# Changing a minibinder against a DUF3261 domain-containing protein

The target was a DUF3261 domain-containing protein from Methylococcaceae, and the sequence used may be just one domain of it.

Target sequence: MAGLHVVRRGLPAALAAILIAACTPPPPTAALPALAAPQGPTRHVLQLVAASWPGGNASLLCVLELNAERIALAGTSKDGLSLFNLSYDGEYLVLDKNPLLPDTVDPRAIVADMQLIYWPAAALQDRLPPGWHLQTGATRRELFQGEEKIAEIVYLSSEADWPRHAELANLRYGYRLSIDTLSYELVSE

Starting binder, a 65-residue minibinder: RRSRRERRRERRERLRKLLREFREAFEKLIELLENGDDGDEDEIEKIIKRLEKLSRDIFKVLREQ

The site lay mostly on the target's strands, where L46, L48, L61, V63, A74 and T76 formed a largely nonpolar surface. It was bordered by the loop from S77 to S82 and by polar residues including H44, E65, S183 and E185. The binder laid two helices across it.

All structures were modelled, and each gain, loss or tie in binding was computed rather than measured. Every trial started from the best design so far, called the working design, and was compared with it.

## Trial 1: R to E at position 12, F to Y at 26, L to K at 62

These three changes lowered predicted affinity and were dropped. In the binder's first helix, R12 had made no steady contact, while F26 had lain against target L48, L60, L61 and T76 through K78. Binder L62, in the second helix, had touched target N85. The variant could not be placed reliably. A hydroxyl beside the leucines may have been costly, but the changes were not separated.

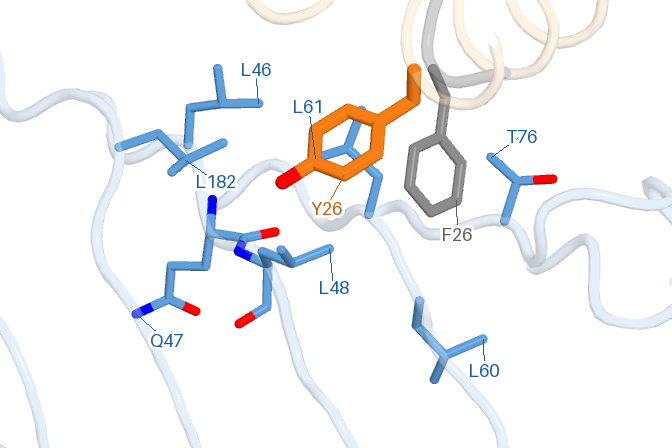
F to Y at position 26, superimposed near target L48, L60, L61 and T76, with the old side chain gray, the new one orange and target residues blue. Throughout, dashed lines are the polar contacts of just the one model drawn; the text goes by what most predictions agree on, which may be fewer bonds.

## Trial 2: E to S at position 27, R to S at 63

Predicted affinity fell with the two serines, and neither was kept. Binder E27 had rested against target K78, and binder R63 had formed a salt bridge with target E65, close to the like charge of target R70. No dependable bound arrangement emerged. Serine is short and uncharged, so it plausibly could not replace those contacts.

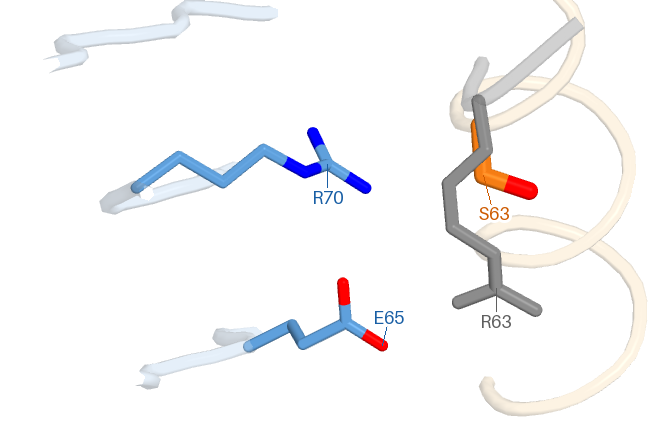
R to S at position 63, with target E65 and R70.

## Trial 3: F to Y at positions 26 and 59

The double tyrosine variant had lower predicted affinity and was set aside. Binder F26 had sat by the target's leucines, and binder F59, in the second helix, had covered target V63, L64, E65 and A72. The variant's placement was uncertain. With only hydroxyls added, at least one ring probably lacked room or a hydrogen-bond partner at its tip.

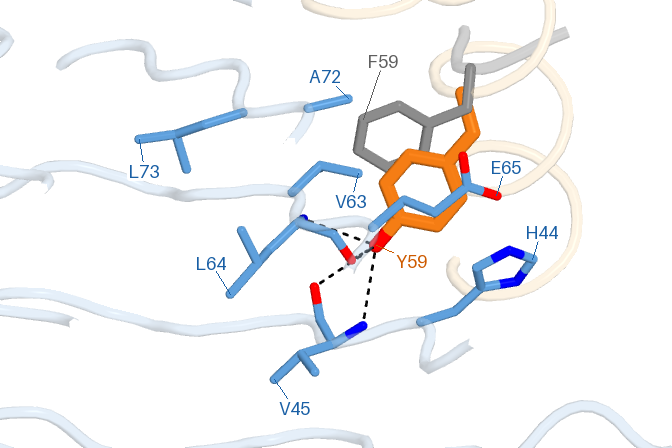
F to Y at position 59, with target H44, V63, L64, E65 and A72.

## Trial 4: L to M at position 19

Methionine raised predicted affinity and entered the working design. Binder L19, in the first helix, had touched only target L83. M19 kept that contact and also reached target A74. Its longer, unbranched chain probably let it cover more nonpolar surface.

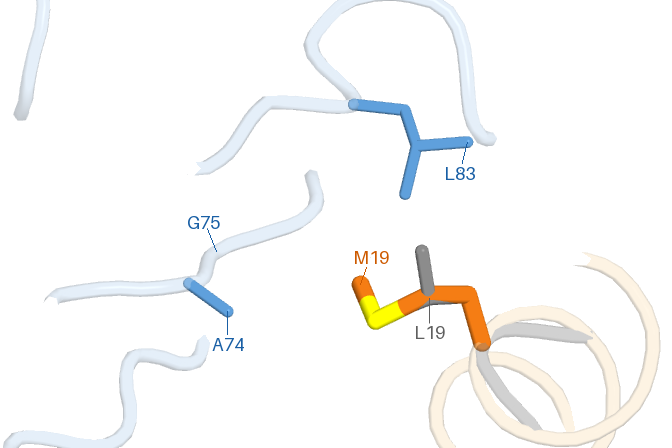
L to M at position 19, with target A74, G75 and L83.

## Trial 5: R to A at position 23

With alanine here, predicted affinity was lower, so arginine stayed. Binder R23 had lain along target T76 and K78, whereas A23 met only target G80. Binder M19 exchanged target A74 and L83 for S82, and binder E27 lost target K78. The shortening appeared to disturb the first helix's fit against the loop without adding enough in return.

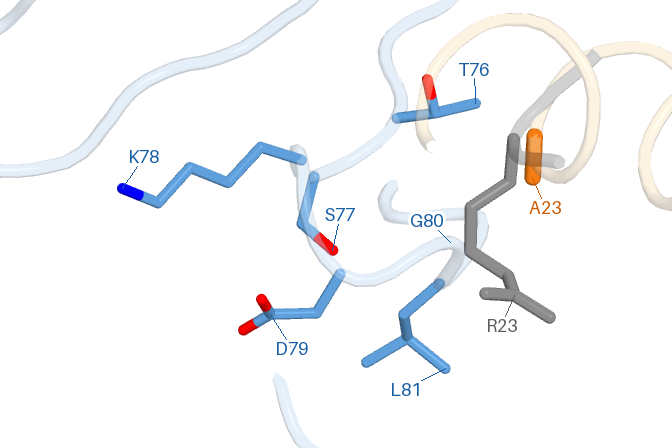
R to A at position 23, with target T76, K78 and G80.

## Trial 6: F to E at position 59, L to F at 62

This pair reduced predicted affinity and was discarded. The binder sat differently on the target. Its E59 held no steady contact where the ring had covered target V63, L64, E65 and A72, and its F62 met target L81 instead of N85. A carboxylate likely suited neither the nonpolar patch nor the nearby E65, though the change at 62 may also have contributed.

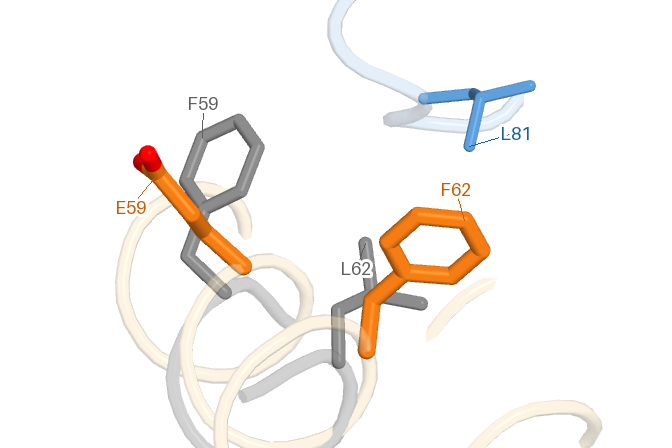
F to E at position 59 and L to F at 62, with the designs superimposed and target L81 drawn.

## Trial 7: E to S at position 52

Predicted affinity was lower with serine, and the change was left out. Binder E52, in the second helix, had both hydrogen-bonded to target S183 and packed against it. S52 retained only the hydrogen bond, suggesting that the surface covered by a longer side chain mattered here.

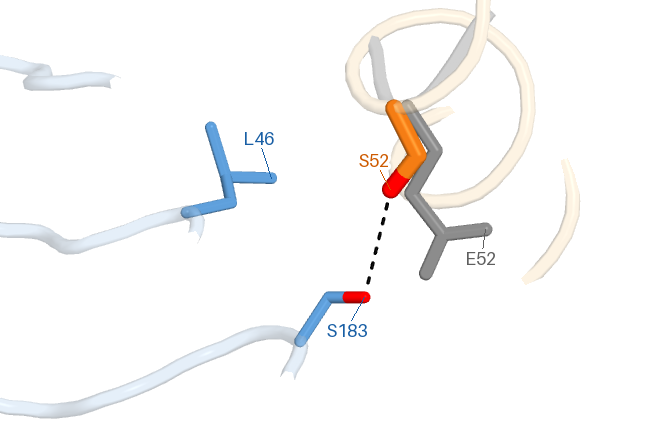
E to S at position 52, with target L46 and S183.

## Trial 8: L to F at position 51, F to L at 59

Exchanging these residue types made predicted affinity much lower, and the working design stood. Binder F51 kept target L46 but lost L61. Binder L59 retained target V63, L64 and E65 and gained H44, but lost A72. Binder R63 gained contact with target R70, while binder F22 and F26 both lost target T76, and F26 also lost L60. Redistributing bulk along the second helix may thus have unsettled the first.

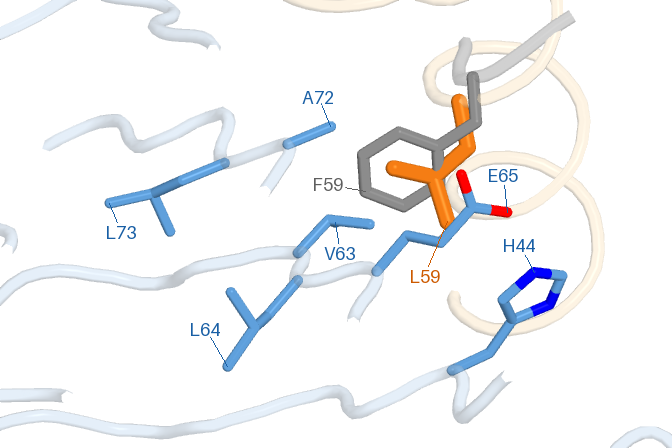
F to L at position 59, with target H44, V63, L64, E65 and A72.

## Trial 9: F to I at position 26

This single change brought a large drop in predicted affinity and was not adopted. Binder F26 had spanned the target's leucines and the stretch from T76 to K78, and the isoleucine variant found no reliable seat. Both residues are hydrophobic, so shape was the likelier issue: a short, branched chain cannot present a flat face.

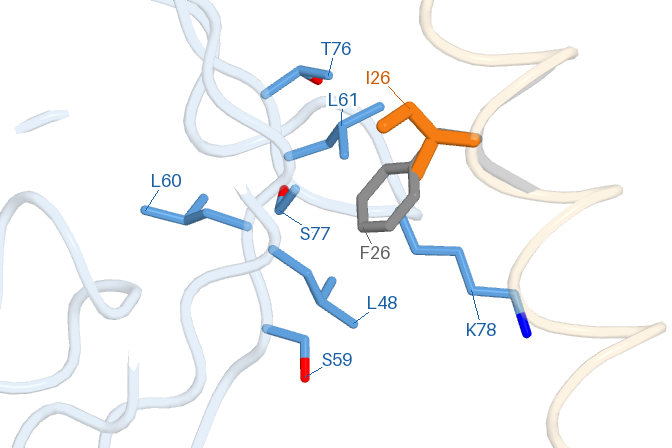
F to I at position 26, superimposed near target L48, L60, L61 and T76 through K78.

## Trial 10: E to V at position 27

Valine gave higher predicted affinity and was carried forward. Binder V27 rested against target K78, just as E27 had, so the contacts alone did not explain the gain. The glutamate had shown no salt bridge, and a nonpolar group may have better suited the hydrocarbon part of the lysine.

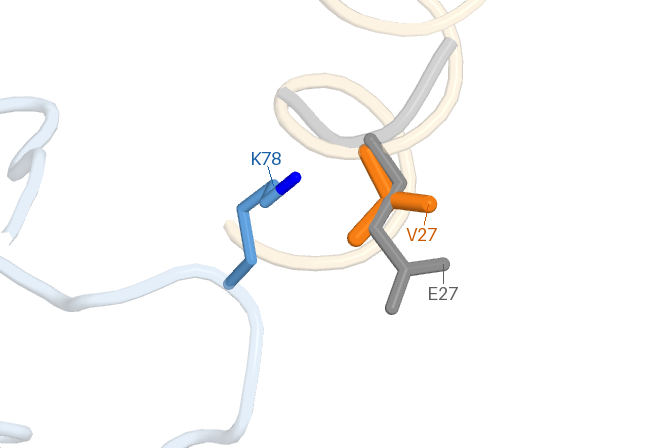
E to V at position 27, with target K78.

## Trial 11: M to V at position 19, F to M at 26, R to Y at 63

Predicted affinity was far lower for this combination, which was dropped. Its position on the target was unresolved. The changes shortened binder M19, which had reached target A74, G75 and L83, removed the binder's ring at 26, and took away the charge that paired binder R63 with target E65. Any of these could have contributed.

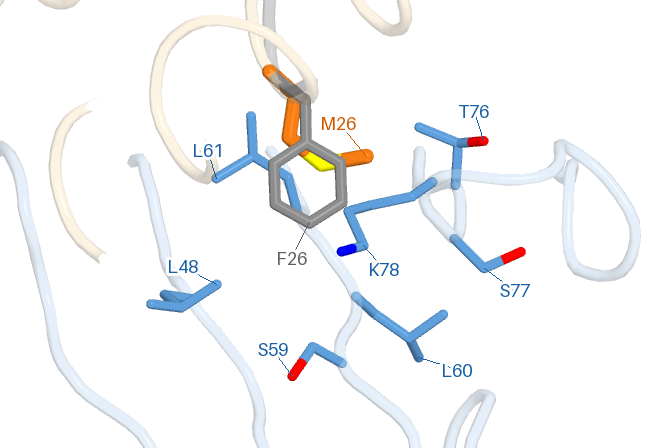
F to M at position 26, superimposed near target L48, L60, L61 and T76 through K78.

## Trial 12: F to L at position 22, S to A at 55

Together these changes increased predicted affinity, and both joined the working design. Binder L22, in the first helix, kept target L61, V63 and T76 but gave up L46. Binder A55, in the second, touched target V63 as serine had. Binder R56 gained target H44, and binder M19 lost target G75. Alanine favors helices and removes a hydroxyl beside V63, while leucine may have fitted more easily, but neither was tested alone.

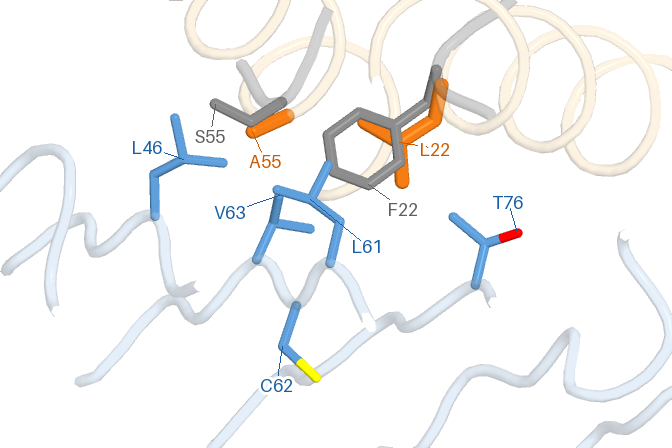
F to L at position 22 and S to A at 55, with target L46, L61, V63 and T76.

## Trial 13: I to T at position 30

Predicted affinity was about the same, and isoleucine remained. Binder I30 and T30 both touched target K78. The two share a branched shape, and this spot in the first helix was probably exposed enough to tolerate a hydroxyl.

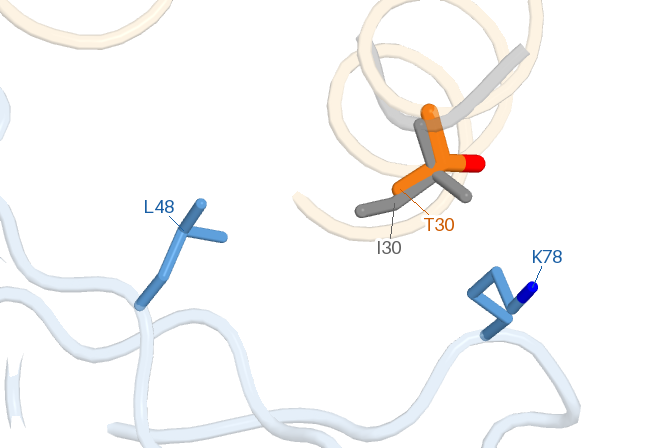
I to T at position 30, with target L48 and K78.

## Trial 14: V to A at position 27, L to K at 51

The pair sharply lowered predicted affinity and went no further. Binder V27 had touched target K78, and binder L51 had nestled against target L46 and L61. No trustworthy complex emerged. Placing a charge among those leucines was a plausible cause, although trimming position 27 could also have mattered.

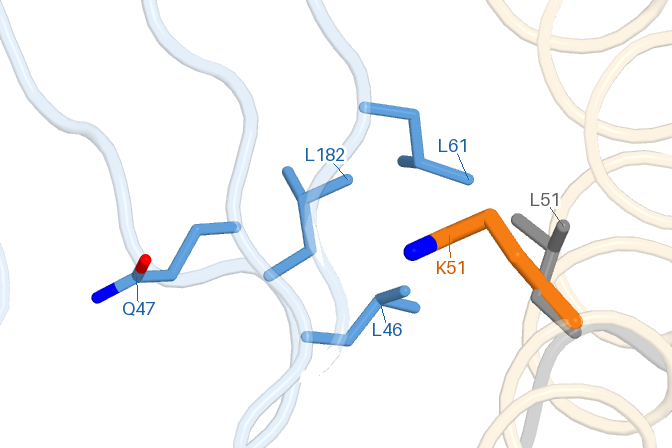
L to K at position 51, superimposed near target L46 and L61.

## Trial 15: R to G at position 23, F to H at 26, E to M at 52

Predicted affinity rose, and all three changes were kept. Binder H26 held on to target L60, L61, S77 and K78, though not L48 or S59. It also made hydrogen bonds to the target backbone at T76 and S77 and to the T76 side chain. Histidine preserved a flat ring while offering polar atoms that phenylalanine lacks.

Binder M52 gave up the hydrogen bond to target S183 but packed against H44, L46 and S183. Binder G23 only grazed target T76 and G80, losing the arginine's packing and its hydrogen bond to the K78 backbone. Elsewhere, binder M19 gained target S82, binder R56 formed a salt bridge with target E185, binder V27 moved from target K78 to D79, and binder I30 lost K78.

No change could be credited alone. Since alanine at 23 had lowered predicted affinity, the glycine may have been a cost that the others outweighed.

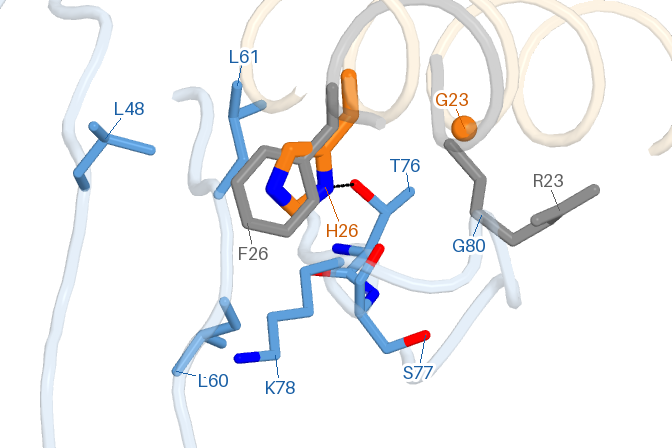
F to H at position 26 and R to G at 23, with target L60, L61, T76, S77, K78 and G80.

## Trial 16: R to E at position 5, E to A at 24, D to K at 57

These changes left predicted affinity essentially unchanged and were not retained. None of the three binder positions touched the target steadily before or after, which probably explained their tolerance of altered charge. Binder R63 lost its contact with target R70 without evident cost.

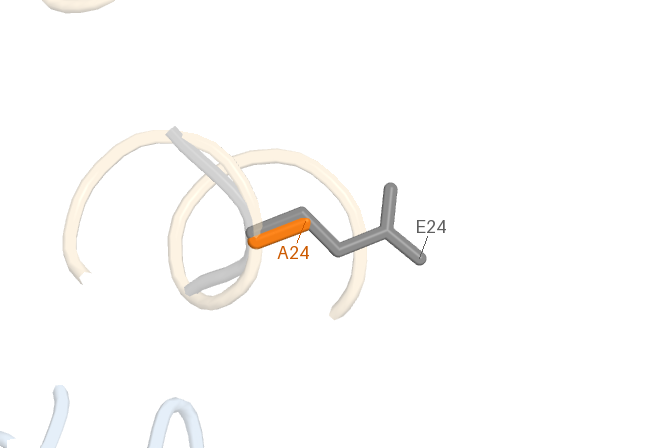
E to A at position 24, with no target residue near enough to draw.

## Trial 17: L to R at position 22, I to M at 48

Much lower predicted affinity followed, and both changes were discarded. Binder L22 had covered target L61, V63 and T76, and binder I48, in the second helix, had touched target L46. The variant could not be positioned with confidence. Burying arginine on that nonpolar surface seemed the likelier penalty, though methionine was not tested separately.

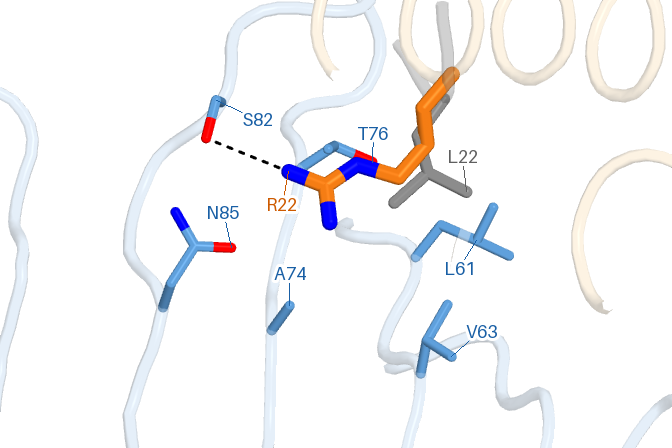
L to R at position 22, with target L61, V63, A74 and T76.

## Trial 18: R to K at position 12, Q to A at 65

Predicted affinity held about level, so the working design stayed. Binder position 12 had no steady contact with either residue. The binder's terminal Q65 had only brushed target S87 and V94, and alanine lost that contact. Both positions appeared peripheral.

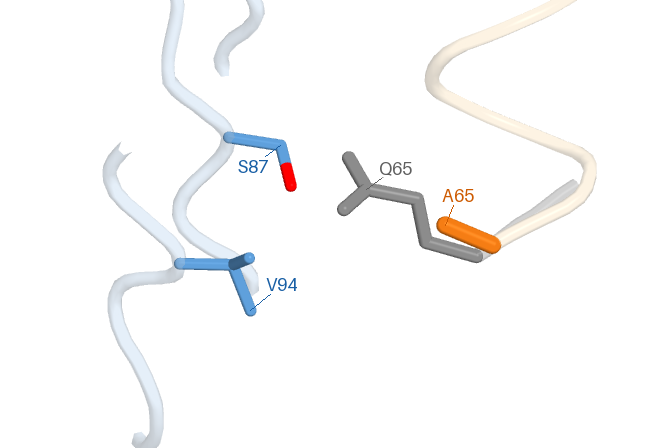
Q to A at position 65, with target S87 and V94.

## The final design

The best design came from trial 15. It carried M19, L22, G23, H26, V27, M52 and A55, with a confidently modelled interface and much higher predicted affinity than the starting binder.

Final sequence: RRSRRERRRERRERLRKLMRELGEAHVKLIELLENGDDGDEDEIEKIIKRLMKLARDIFKVLREQ

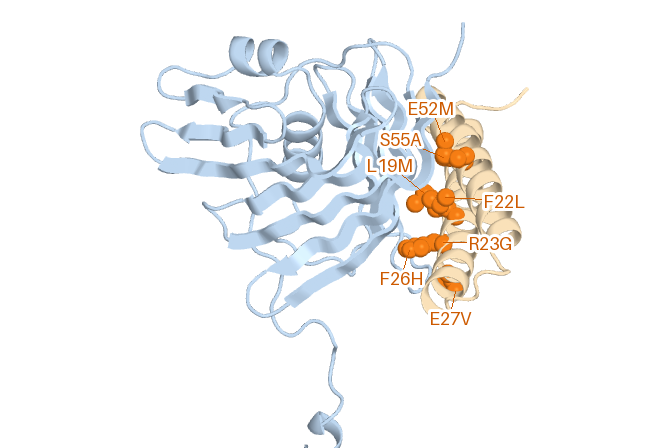
The final complex, with the target pale blue, the binder pale orange and side chains that differ from the start as orange spheres.

## What this target wants from a binder

The predictions favored a nonpolar center: binder L22, I48, L51 and A55 over target L46, L61, V63 and T76, with F59 covering V63 through E65 and A72. At binder position 26 they favored a flat ring without a projecting hydroxyl, either phenylalanine or a histidine able to hydrogen-bond to target T76 and S77.

Around that center, single changes supported methionine at binder position 19, reaching target A74, and valine at 27, beside the loop. Position 52 appeared to need length, with methionine spanning target H44, L46 and S183. Binder R56 and R63 supplied salt bridges to target E185 and E65 at the rim.

The predictions disfavored isoleucine at binder position 26, serine at 52 and, with F26 present, alanine at 23. Charges at 22, 51 or 59, tyrosine at 26 or 59, and loss of R63 also seemed best avoided, though these were only tried in combinations. Binder positions 5, 12, 24, 30, 57 and 65 appeared to leave room for variation.